# A nanobody against a DUF1844 protein from Ferrimicrobium

A tyrosine projects from a helix of the target, a DUF1844 domain-containing protein from Ferrimicrobium, offering a ring to pack against and a hydroxyl for hydrogen bonding. Around it lies a mostly helical site where nonpolar side chains mix with acidic ones. The binder is a nanobody, numbered sequentially along its chain rather than by an antibody scheme.

Target sequence, possibly one domain of the protein: MPAEDEKILQLQQELLNADPATIVANHAYGLFELAGLYLGATPPRLNDASLAIDAFAGMLSAIEDRLGDVGEPLQDGLRQLQAAFIQVAKLDHEPNRTPPMTPNSSASD

Starting nanobody: QVQLQESGGGLVQAGGSLRLSCAASGNIFSLFIMGWYRQAPGKEREFVAAIGLSGRAIYADSVKGRFTISRDNAKNTVYLQMNSLKPEDTAVYYCASGFGQYWGQGTQVTVSS

The structures and outcomes described here are all computed predictions about the interface, and none is measured.

The tyrosine is the target's Tyr29, and all three of the nanobody's binding loops, CDR1, CDR2 and CDR3, reach it. Each variant is built on the running best, initially the starting nanobody, and compared with it.

## Gly52→Tyr

The binder's Gly52, in CDR2, hydrogen-bonds through its backbone to the target's Tyr29. Replacing it with tyrosine is predicted to compromise affinity, and the glycine stays.

The variant has no reliable pose from which to read contacts. A backbone this close to the target may leave no room for an aromatic ring.

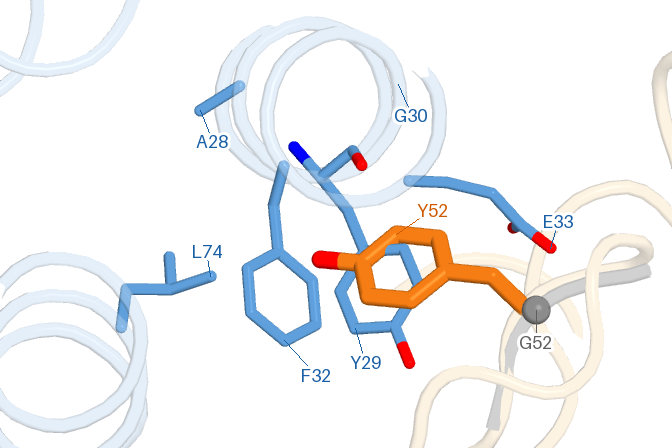
Gly52→Tyr laid onto the earlier pose near the target's Tyr29, Phe32 and Glu33, with the old side chain gray, the new one orange and target residues blue. Each close-up shows one of several predicted models, with close polar atoms joined by dashes; the text counts only contacts that most of the models share.

## Ile51→Thr + Leu53→Ile

In CDR2, Ile51 only grazes the target's Tyr29, while the backbone of Leu53 hydrogen-bonds to the target's Glu33. The variant is predicted to bind better than the running best and takes its place.

Thr51 and Ile53 repeat the old contacts, and the binder's Arg56 loses a hydrogen bond to the backbone of the target's Gly36. The contacts do not explain the gain, and neither replacement can be credited alone.

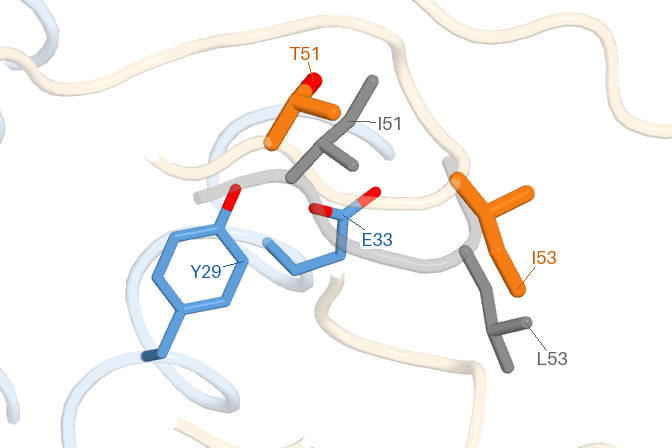
Ile51→Thr + Leu53→Ile beside the target's Tyr29 and Glu33.

## Ala57→Tyr + Gln101→Lys

Ala57 in CDR2 makes a backbone hydrogen bond to the target's Gln80, and Gln101 in CDR3 rests against the target's Ile23. The expected effect on affinity is strongly detrimental, so neither replacement is kept.

No dependable pose emerges. The ring may crowd CDR2, or the new charge may sit poorly by nonpolar Ile23; the pairing leaves the question open.

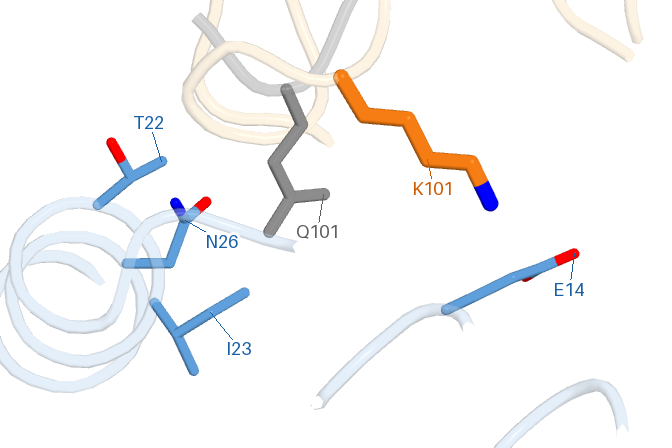
Gln101→Lys laid onto the earlier pose, with the target's Glu14, Thr22, Ile23 and Asn26.

## Ser54→Asn + Ile58→Ala

Ser54 in CDR2 hydrogen-bonds to the target's Glu33 through both backbone and hydroxyl, and touches its Leu37. Ile58, further along the loop, lies against the target's Tyr29, Phe32, Pro73 and Leu74. What the pair produces is much weaker predicted binding, and it is set aside.

The model cannot place this variant with confidence. Alanine would leave a hydrophobic patch largely uncovered, and asparagine may not reproduce the serine's short hydrogen-bonding reach. Either could be responsible.

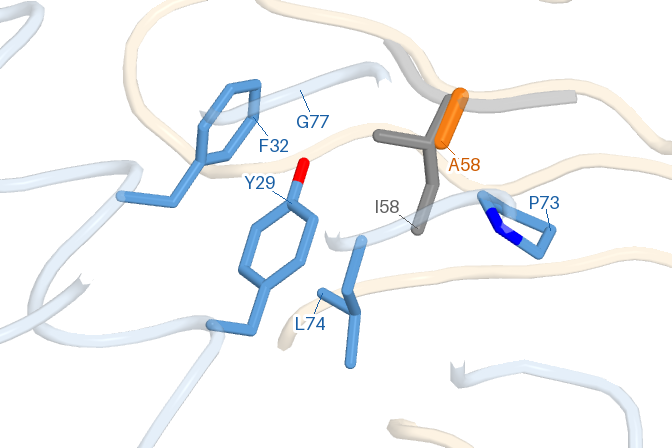
Ile58→Ala laid onto the earlier pose among the target's Tyr29, Phe32, Pro73 and Leu74.

## Ile53→Lys

Ile53 in CDR2 meets the target through a backbone hydrogen bond to Glu33. Lysine here is predicted to reduce affinity, and the isoleucine is retained.

A positive charge near a glutamate looks attractive, but there is no trustworthy pose to show a salt bridge. Since leucine and isoleucine are both accommodated, a branched nonpolar side chain may help hold the loop in shape.

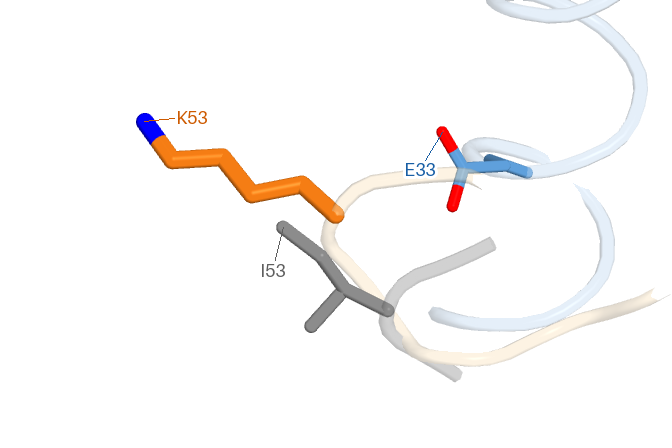
Ile53→Lys beside the target's Glu33.

## Ile33→Leu + Arg56→Ile

The binder's Ile33, in CDR1, touches the target's Asn26 and Tyr29. Arg56 in CDR2 hydrogen-bonds by its backbone to that tyrosine and lies along the target's Phe32 and Gly36. Against the running best, the variant is computed to be worse and is dropped.

Its pose is uncertain. Both replacements change where a side chain branches, which could disturb packing, but their effects cannot be separated here.

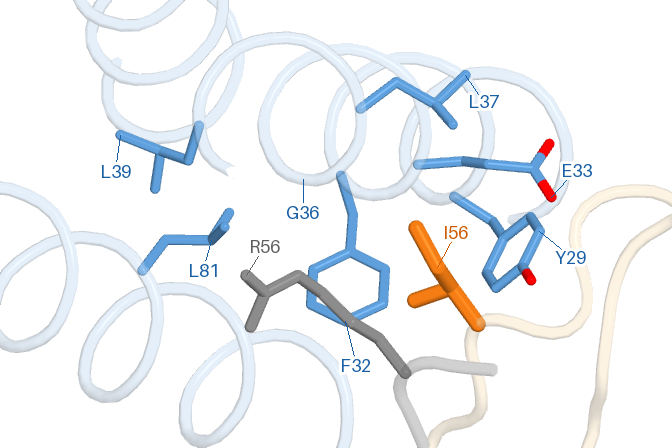
Arg56→Ile with the target's Tyr29, Phe32, Glu33 and Gly36.

## Ile58→Gly

Ile58 in CDR2 spans two target helices, touching Tyr29 and Phe32 on one and Pro73 and Leu74 on the other. The predicted effect of glycine on affinity is severely detrimental, and Ile58 remains.

No convincing pose is found. Removing the side chain probably empties the hydrophobic patch and loosens the backbone. The result also suggests that alanine here could have sufficed for the earlier loss with Ser54→Asn.

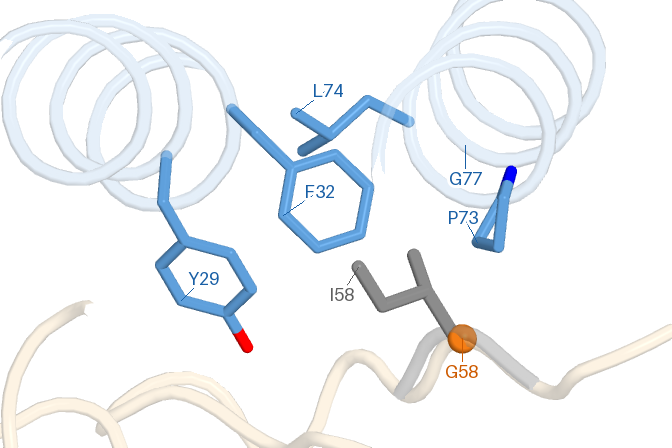
Ile58→Gly laid onto the earlier pose among the target's Tyr29, Phe32, Pro73 and Leu74.

## Ile33→Leu + Gln101→Tyr

Ile33 in CDR1 contacts the target's Asn26 and Tyr29, and Gln101 in CDR3 contacts its Ile23. Together the replacements leave predicted binding essentially unaltered, and the running best stands.

Leu33 keeps Tyr29 but lets go of Asn26, while Tyr101 shifts to the target's Ala18. The binder's Arg56 regains its hydrogen bond to the target's Gly36 backbone. Gains and losses may cancel. Leucine is tolerated in this setting, which casts some suspicion on Arg56→Ile in the earlier pair.

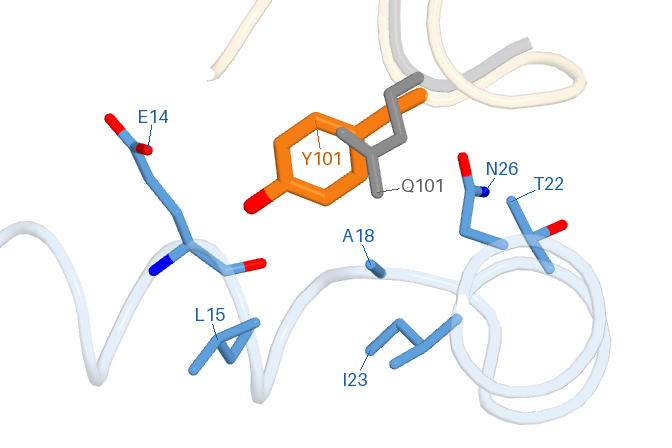
Gln101→Tyr with the target's Ala18, Thr22, Ile23 and Asn26.

## Phe99→Leu

Phe99 in CDR3 sits against the target's Ala25, Asn26, Tyr29 and Val70. Leucine is predicted to boost affinity, and this variant becomes the running best.

Leu99 keeps these contacts except for Val70, and the backbone of the binder's Ala50 gains a hydrogen bond to Tyr29. A smaller side chain that is still hydrophobic may let the nanobody settle more comfortably around the tyrosine.

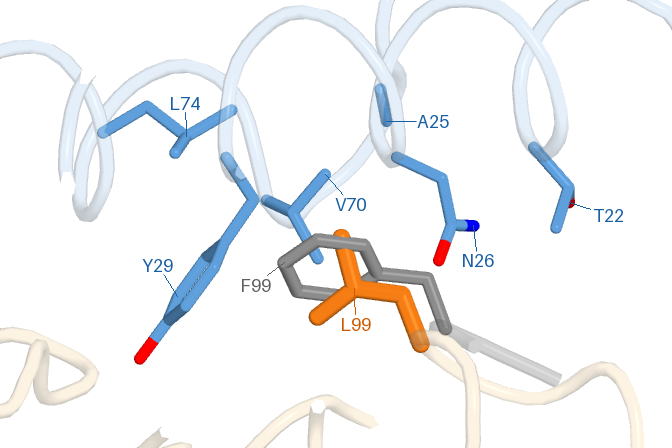
Phe99→Leu among the target's Ala25, Asn26, Tyr29 and Val70.

## Ile33→His

The binder's Ile33 presents a purely nonpolar CDR1 surface to the target's Asn26 and Tyr29. With histidine, the variant is predicted to be worse than the running best and is not adopted.

His33 touches the same residues, and the binder's Leu99 even gains a backbone hydrogen bond to Asn26, so the contacts alone do not account for the loss. Partly burying a polar ring may cost more than it returns.

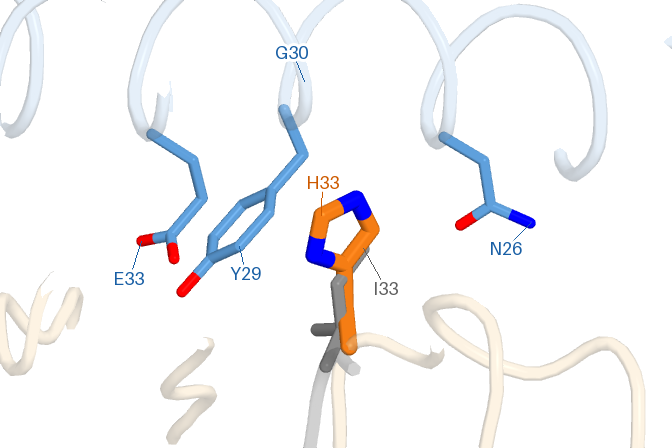
Ile33→His with the target's Asn26, Tyr29 and Glu33.

## Ser54→Asp

Ser54 in CDR2 holds the target's Glu33 with its backbone and hydroxyl, while nestling against that residue, Gly36 and Leu37. The expected effect of aspartate on affinity is highly detrimental, so the serine stays.

The variant lacks a credible pose. Aspartate would exchange a hydrogen-bond donor for a negative charge beside the glutamate. Asparagine, though neutral, also appeared in a much weaker variant, so size may matter too.

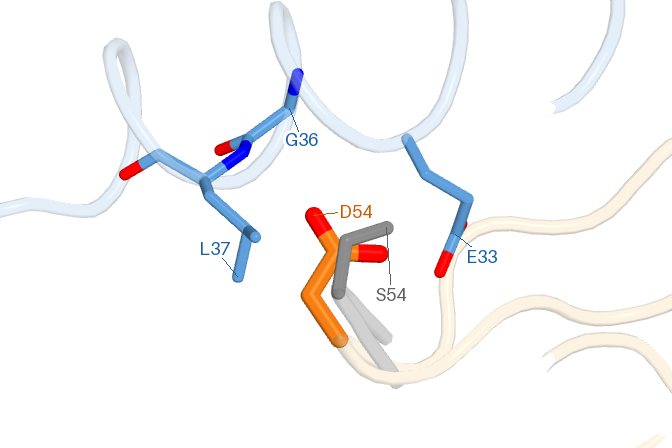
Ser54→Asp laid onto the earlier pose beside the target's Glu33, Gly36 and Leu37.

## Ile58→Pro

Ile58 in CDR2 covers the patch formed by the target's Tyr29, Phe32, Pro73 and Leu74. What proline produces here is far weaker predicted binding, and it is discarded.

The binding mode is unresolved. Proline is largely nonpolar, but its ring folds back onto the backbone, so it probably lacks the reach of isoleucine and may distort the chain.

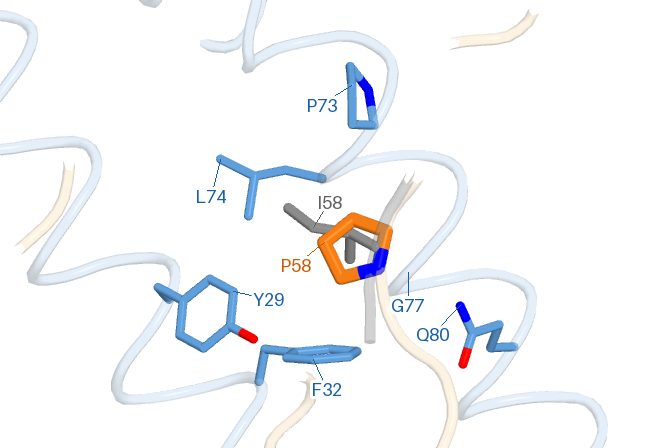
Ile58→Pro laid onto the earlier pose among the target's Tyr29, Phe32, Pro73 and Leu74.

## Ile58→Thr + Gly98→Thr

Ile58 in CDR2 again starts out against the target's Tyr29, Phe32, Pro73 and Leu74, while Gly98 in CDR3 makes a backbone hydrogen bond to its Asn26. The pair is predicted to compromise affinity severely and is not carried forward.

No pose is well supported. Thr58 keeps the branching of isoleucine but is shorter and polar, so a loss would fit the other results at this position. Thr98 may add crowding, though it is not tested alone.

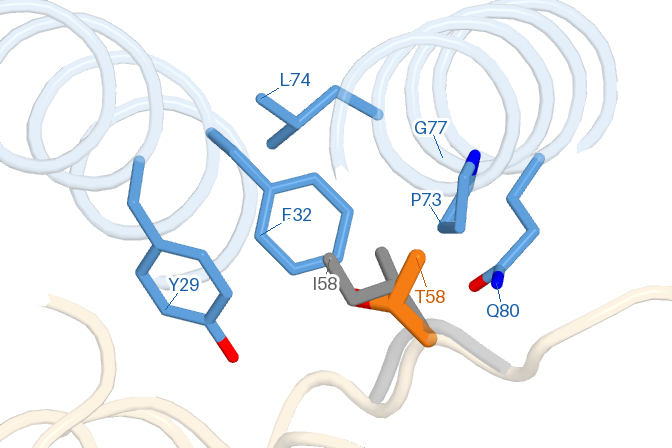
Ile58→Thr laid onto the earlier pose among the target's Tyr29, Phe32, Pro73 and Leu74.

## Ile33→Leu + Leu99→Phe

Ile33 in CDR1 and Leu99 in CDR3 both touch the target's Asn26 and Tyr29, and Leu99 also reaches its Ala25. The variant is computed to be far worse than the running best, which is unchanged.

The nanobody cannot be positioned reliably. Restoring phenylalanine undoes an earlier gain, and the two side chains may compete for room. Yet Leu33 and Phe99 were tolerated together alongside Tyr101, so the size of the loss is unexplained.

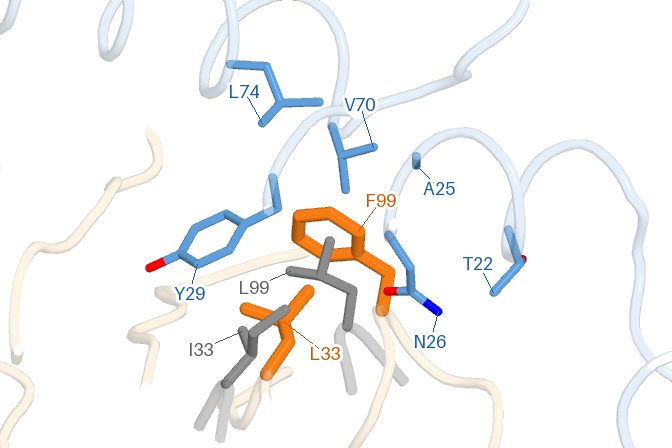
Leu99→Phe, from the variant also carrying Ile33→Leu, with the target's Ala25, Asn26, Tyr29 and Val70.

## Arg56→Leu + Ala57→Thr

In CDR2, Arg56 now leans on the target's Phe32, and the backbone of Ala57 hydrogen-bonds to its Gln80. The predicted effect on affinity is beneficial, and both replacements join the running best.

Leu56 keeps the Phe32 contact and makes a backbone hydrogen bond to the target's Tyr29. Thr57 loses the Gln80 bond and merely brushes Tyr29 and Phe32. Leucine plausibly suits the aromatic surface better than a long, charged side chain, but the gain belongs to the pair.

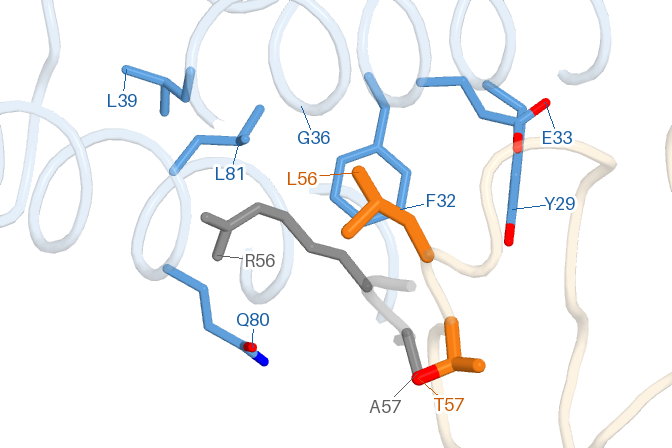
Arg56→Leu + Ala57→Thr with the target's Tyr29, Phe32 and Gln80.

## Ile33→Pro

Ile33 in CDR1 lies against the target's Asn26 and Tyr29. Proline yields tighter predicted binding and is carried forward.

Pro33 touches only Tyr29, and the binder's Leu99 now reaches the target's Val70. Hydrogen bonds are lost from the binder's Ala50 to Tyr29 and from its Tyr102 to the target's Glu14. Proline often packs well against aromatic rings and may also stiffen CDR1, advantages that isoleucine, leucine and histidine would not share to the same degree.

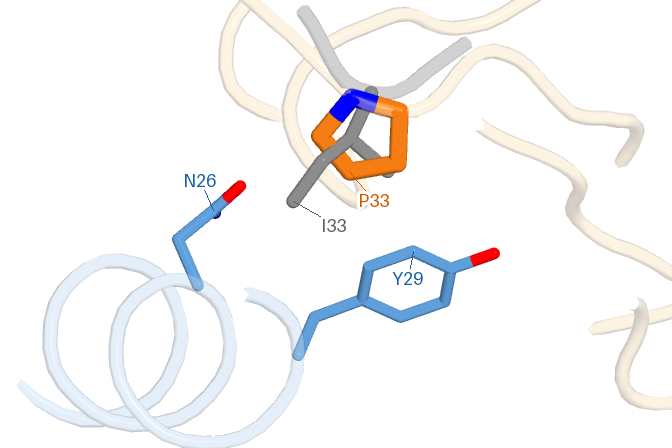
Ile33→Pro beside the target's Asn26 and Tyr29.

## Leu56→Ile

Leu56 in CDR2 rests on the target's Phe32, with its backbone hydrogen-bonded to Tyr29. Its isomer, isoleucine, is predicted to lower affinity sharply, and leucine is retained.

Ile56 preserves both interactions and adds contact with the target's Gly36, while the binder's Ala50 packs against and hydrogen-bonds to Tyr29. These contacts do not explain the loss. Branching next to the backbone may strain the loop, which would also fit the outcome of Ile33→Leu + Arg56→Ile.

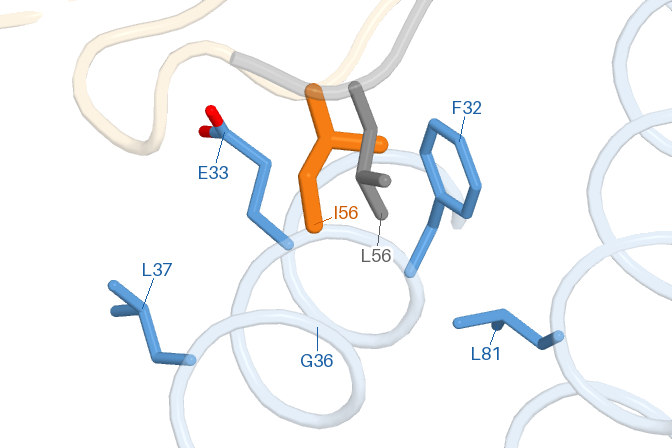
Leu56→Ile with the target's Phe32, Glu33, Gly36 and Leu37.

## Pro33→Leu + Thr57→Phe

Pro33 in CDR1 sits against the target's Tyr29, and Thr57 in CDR2 makes only glancing contact with its Phe32 and Gln80. Relative to the running best, the variant is predicted to be much worse, and neither replacement is kept.

Its placement is too uncertain to interpret. It gives up the favorable proline and, like the Ala57→Tyr pair, puts a large ring at position 57. Both may contribute.

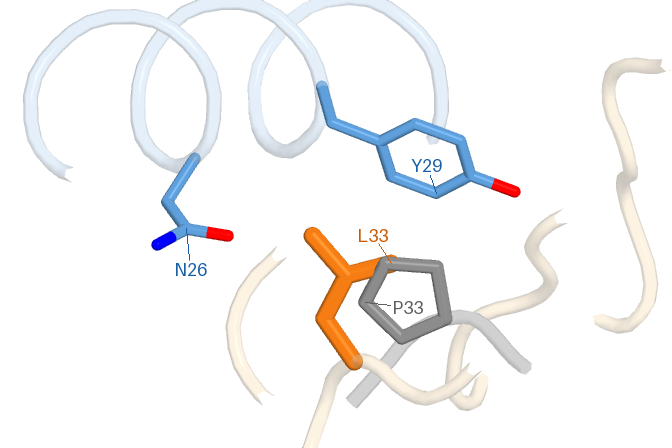
Pro33→Leu beside the target's Asn26 and Tyr29.

## Leu99→His

Leu99 in CDR3 fits among the target's Ala25, Asn26, Tyr29 and Val70. The expected effect of histidine on affinity is strongly detrimental, and the leucine stays.

No reliable pose results. Phenylalanine was accommodated here earlier, so the likelier problem is the polarity of histidine in a largely nonpolar recess.

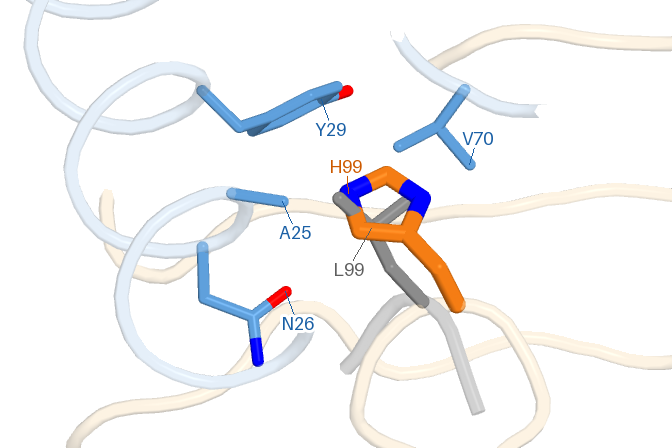
Leu99→His among the target's Ala25, Asn26, Tyr29 and Val70.

## What the target asks of a binder

The best design carries Ile33→Pro + Ile51→Thr + Leu53→Ile + Arg56→Leu + Ala57→Thr + Phe99→Leu. It is predicted to bind far better than the starting nanobody, although its modelled interface is only moderately confident.

Final nanobody: QVQLQESGGGLVQAGGSLRLSCAASGNIFSLFPMGWYRQAPGKEREFVAATGISGLTIYADSVKGRFTISRDNAKNTVYLQMNSLKPEDTAVYYCASGLGQYWGQGTQVTVSS

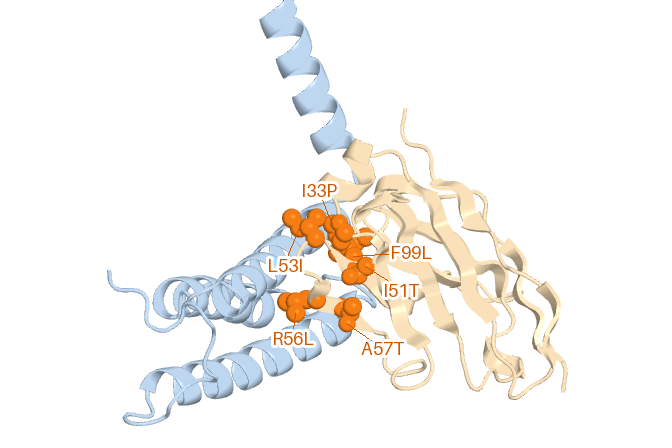
The whole final complex, with the target pale blue, the binder pale orange and the side chains that differ from the start as orange spheres.

The predictions favor surrounding the target's Tyr29 with nonpolar side chains of the right shape. On the binder, that means proline at 33, leucine at 99, and isoleucine at 58, which also covers the target's Phe32, Pro73 and Leu74. Leucine at 56 lies on Phe32 and is much preferred to its isomer.

They also favor keeping the close CDR2 hydrogen bonds, from the backbone of Gly52 to the target's Tyr29 and from Ser54 and the backbone of Ile53 to its Glu33. In CDR3, the backbone of Gly98 bonds to the target's Asn26. The framework contributes too, though it is never varied: Phe47 packs against the target's Asp69, Val70 and Pro73, and Lys64 forms a salt bridge with its Asp76. The binder's Asp61 lies near the like-charged Glu72 of the target, a possible liability.

The predictions disfavor a shorter side chain at binder position 58, histidine at 33 or 99, tyrosine at 52, lysine at 53 and aspartate at 54. Aromatic rings at 57 are suspect, although they are tested only in pairs. On this surface, the shape and polarity of a side chain appear to be better guides to predicted binding than added contacts.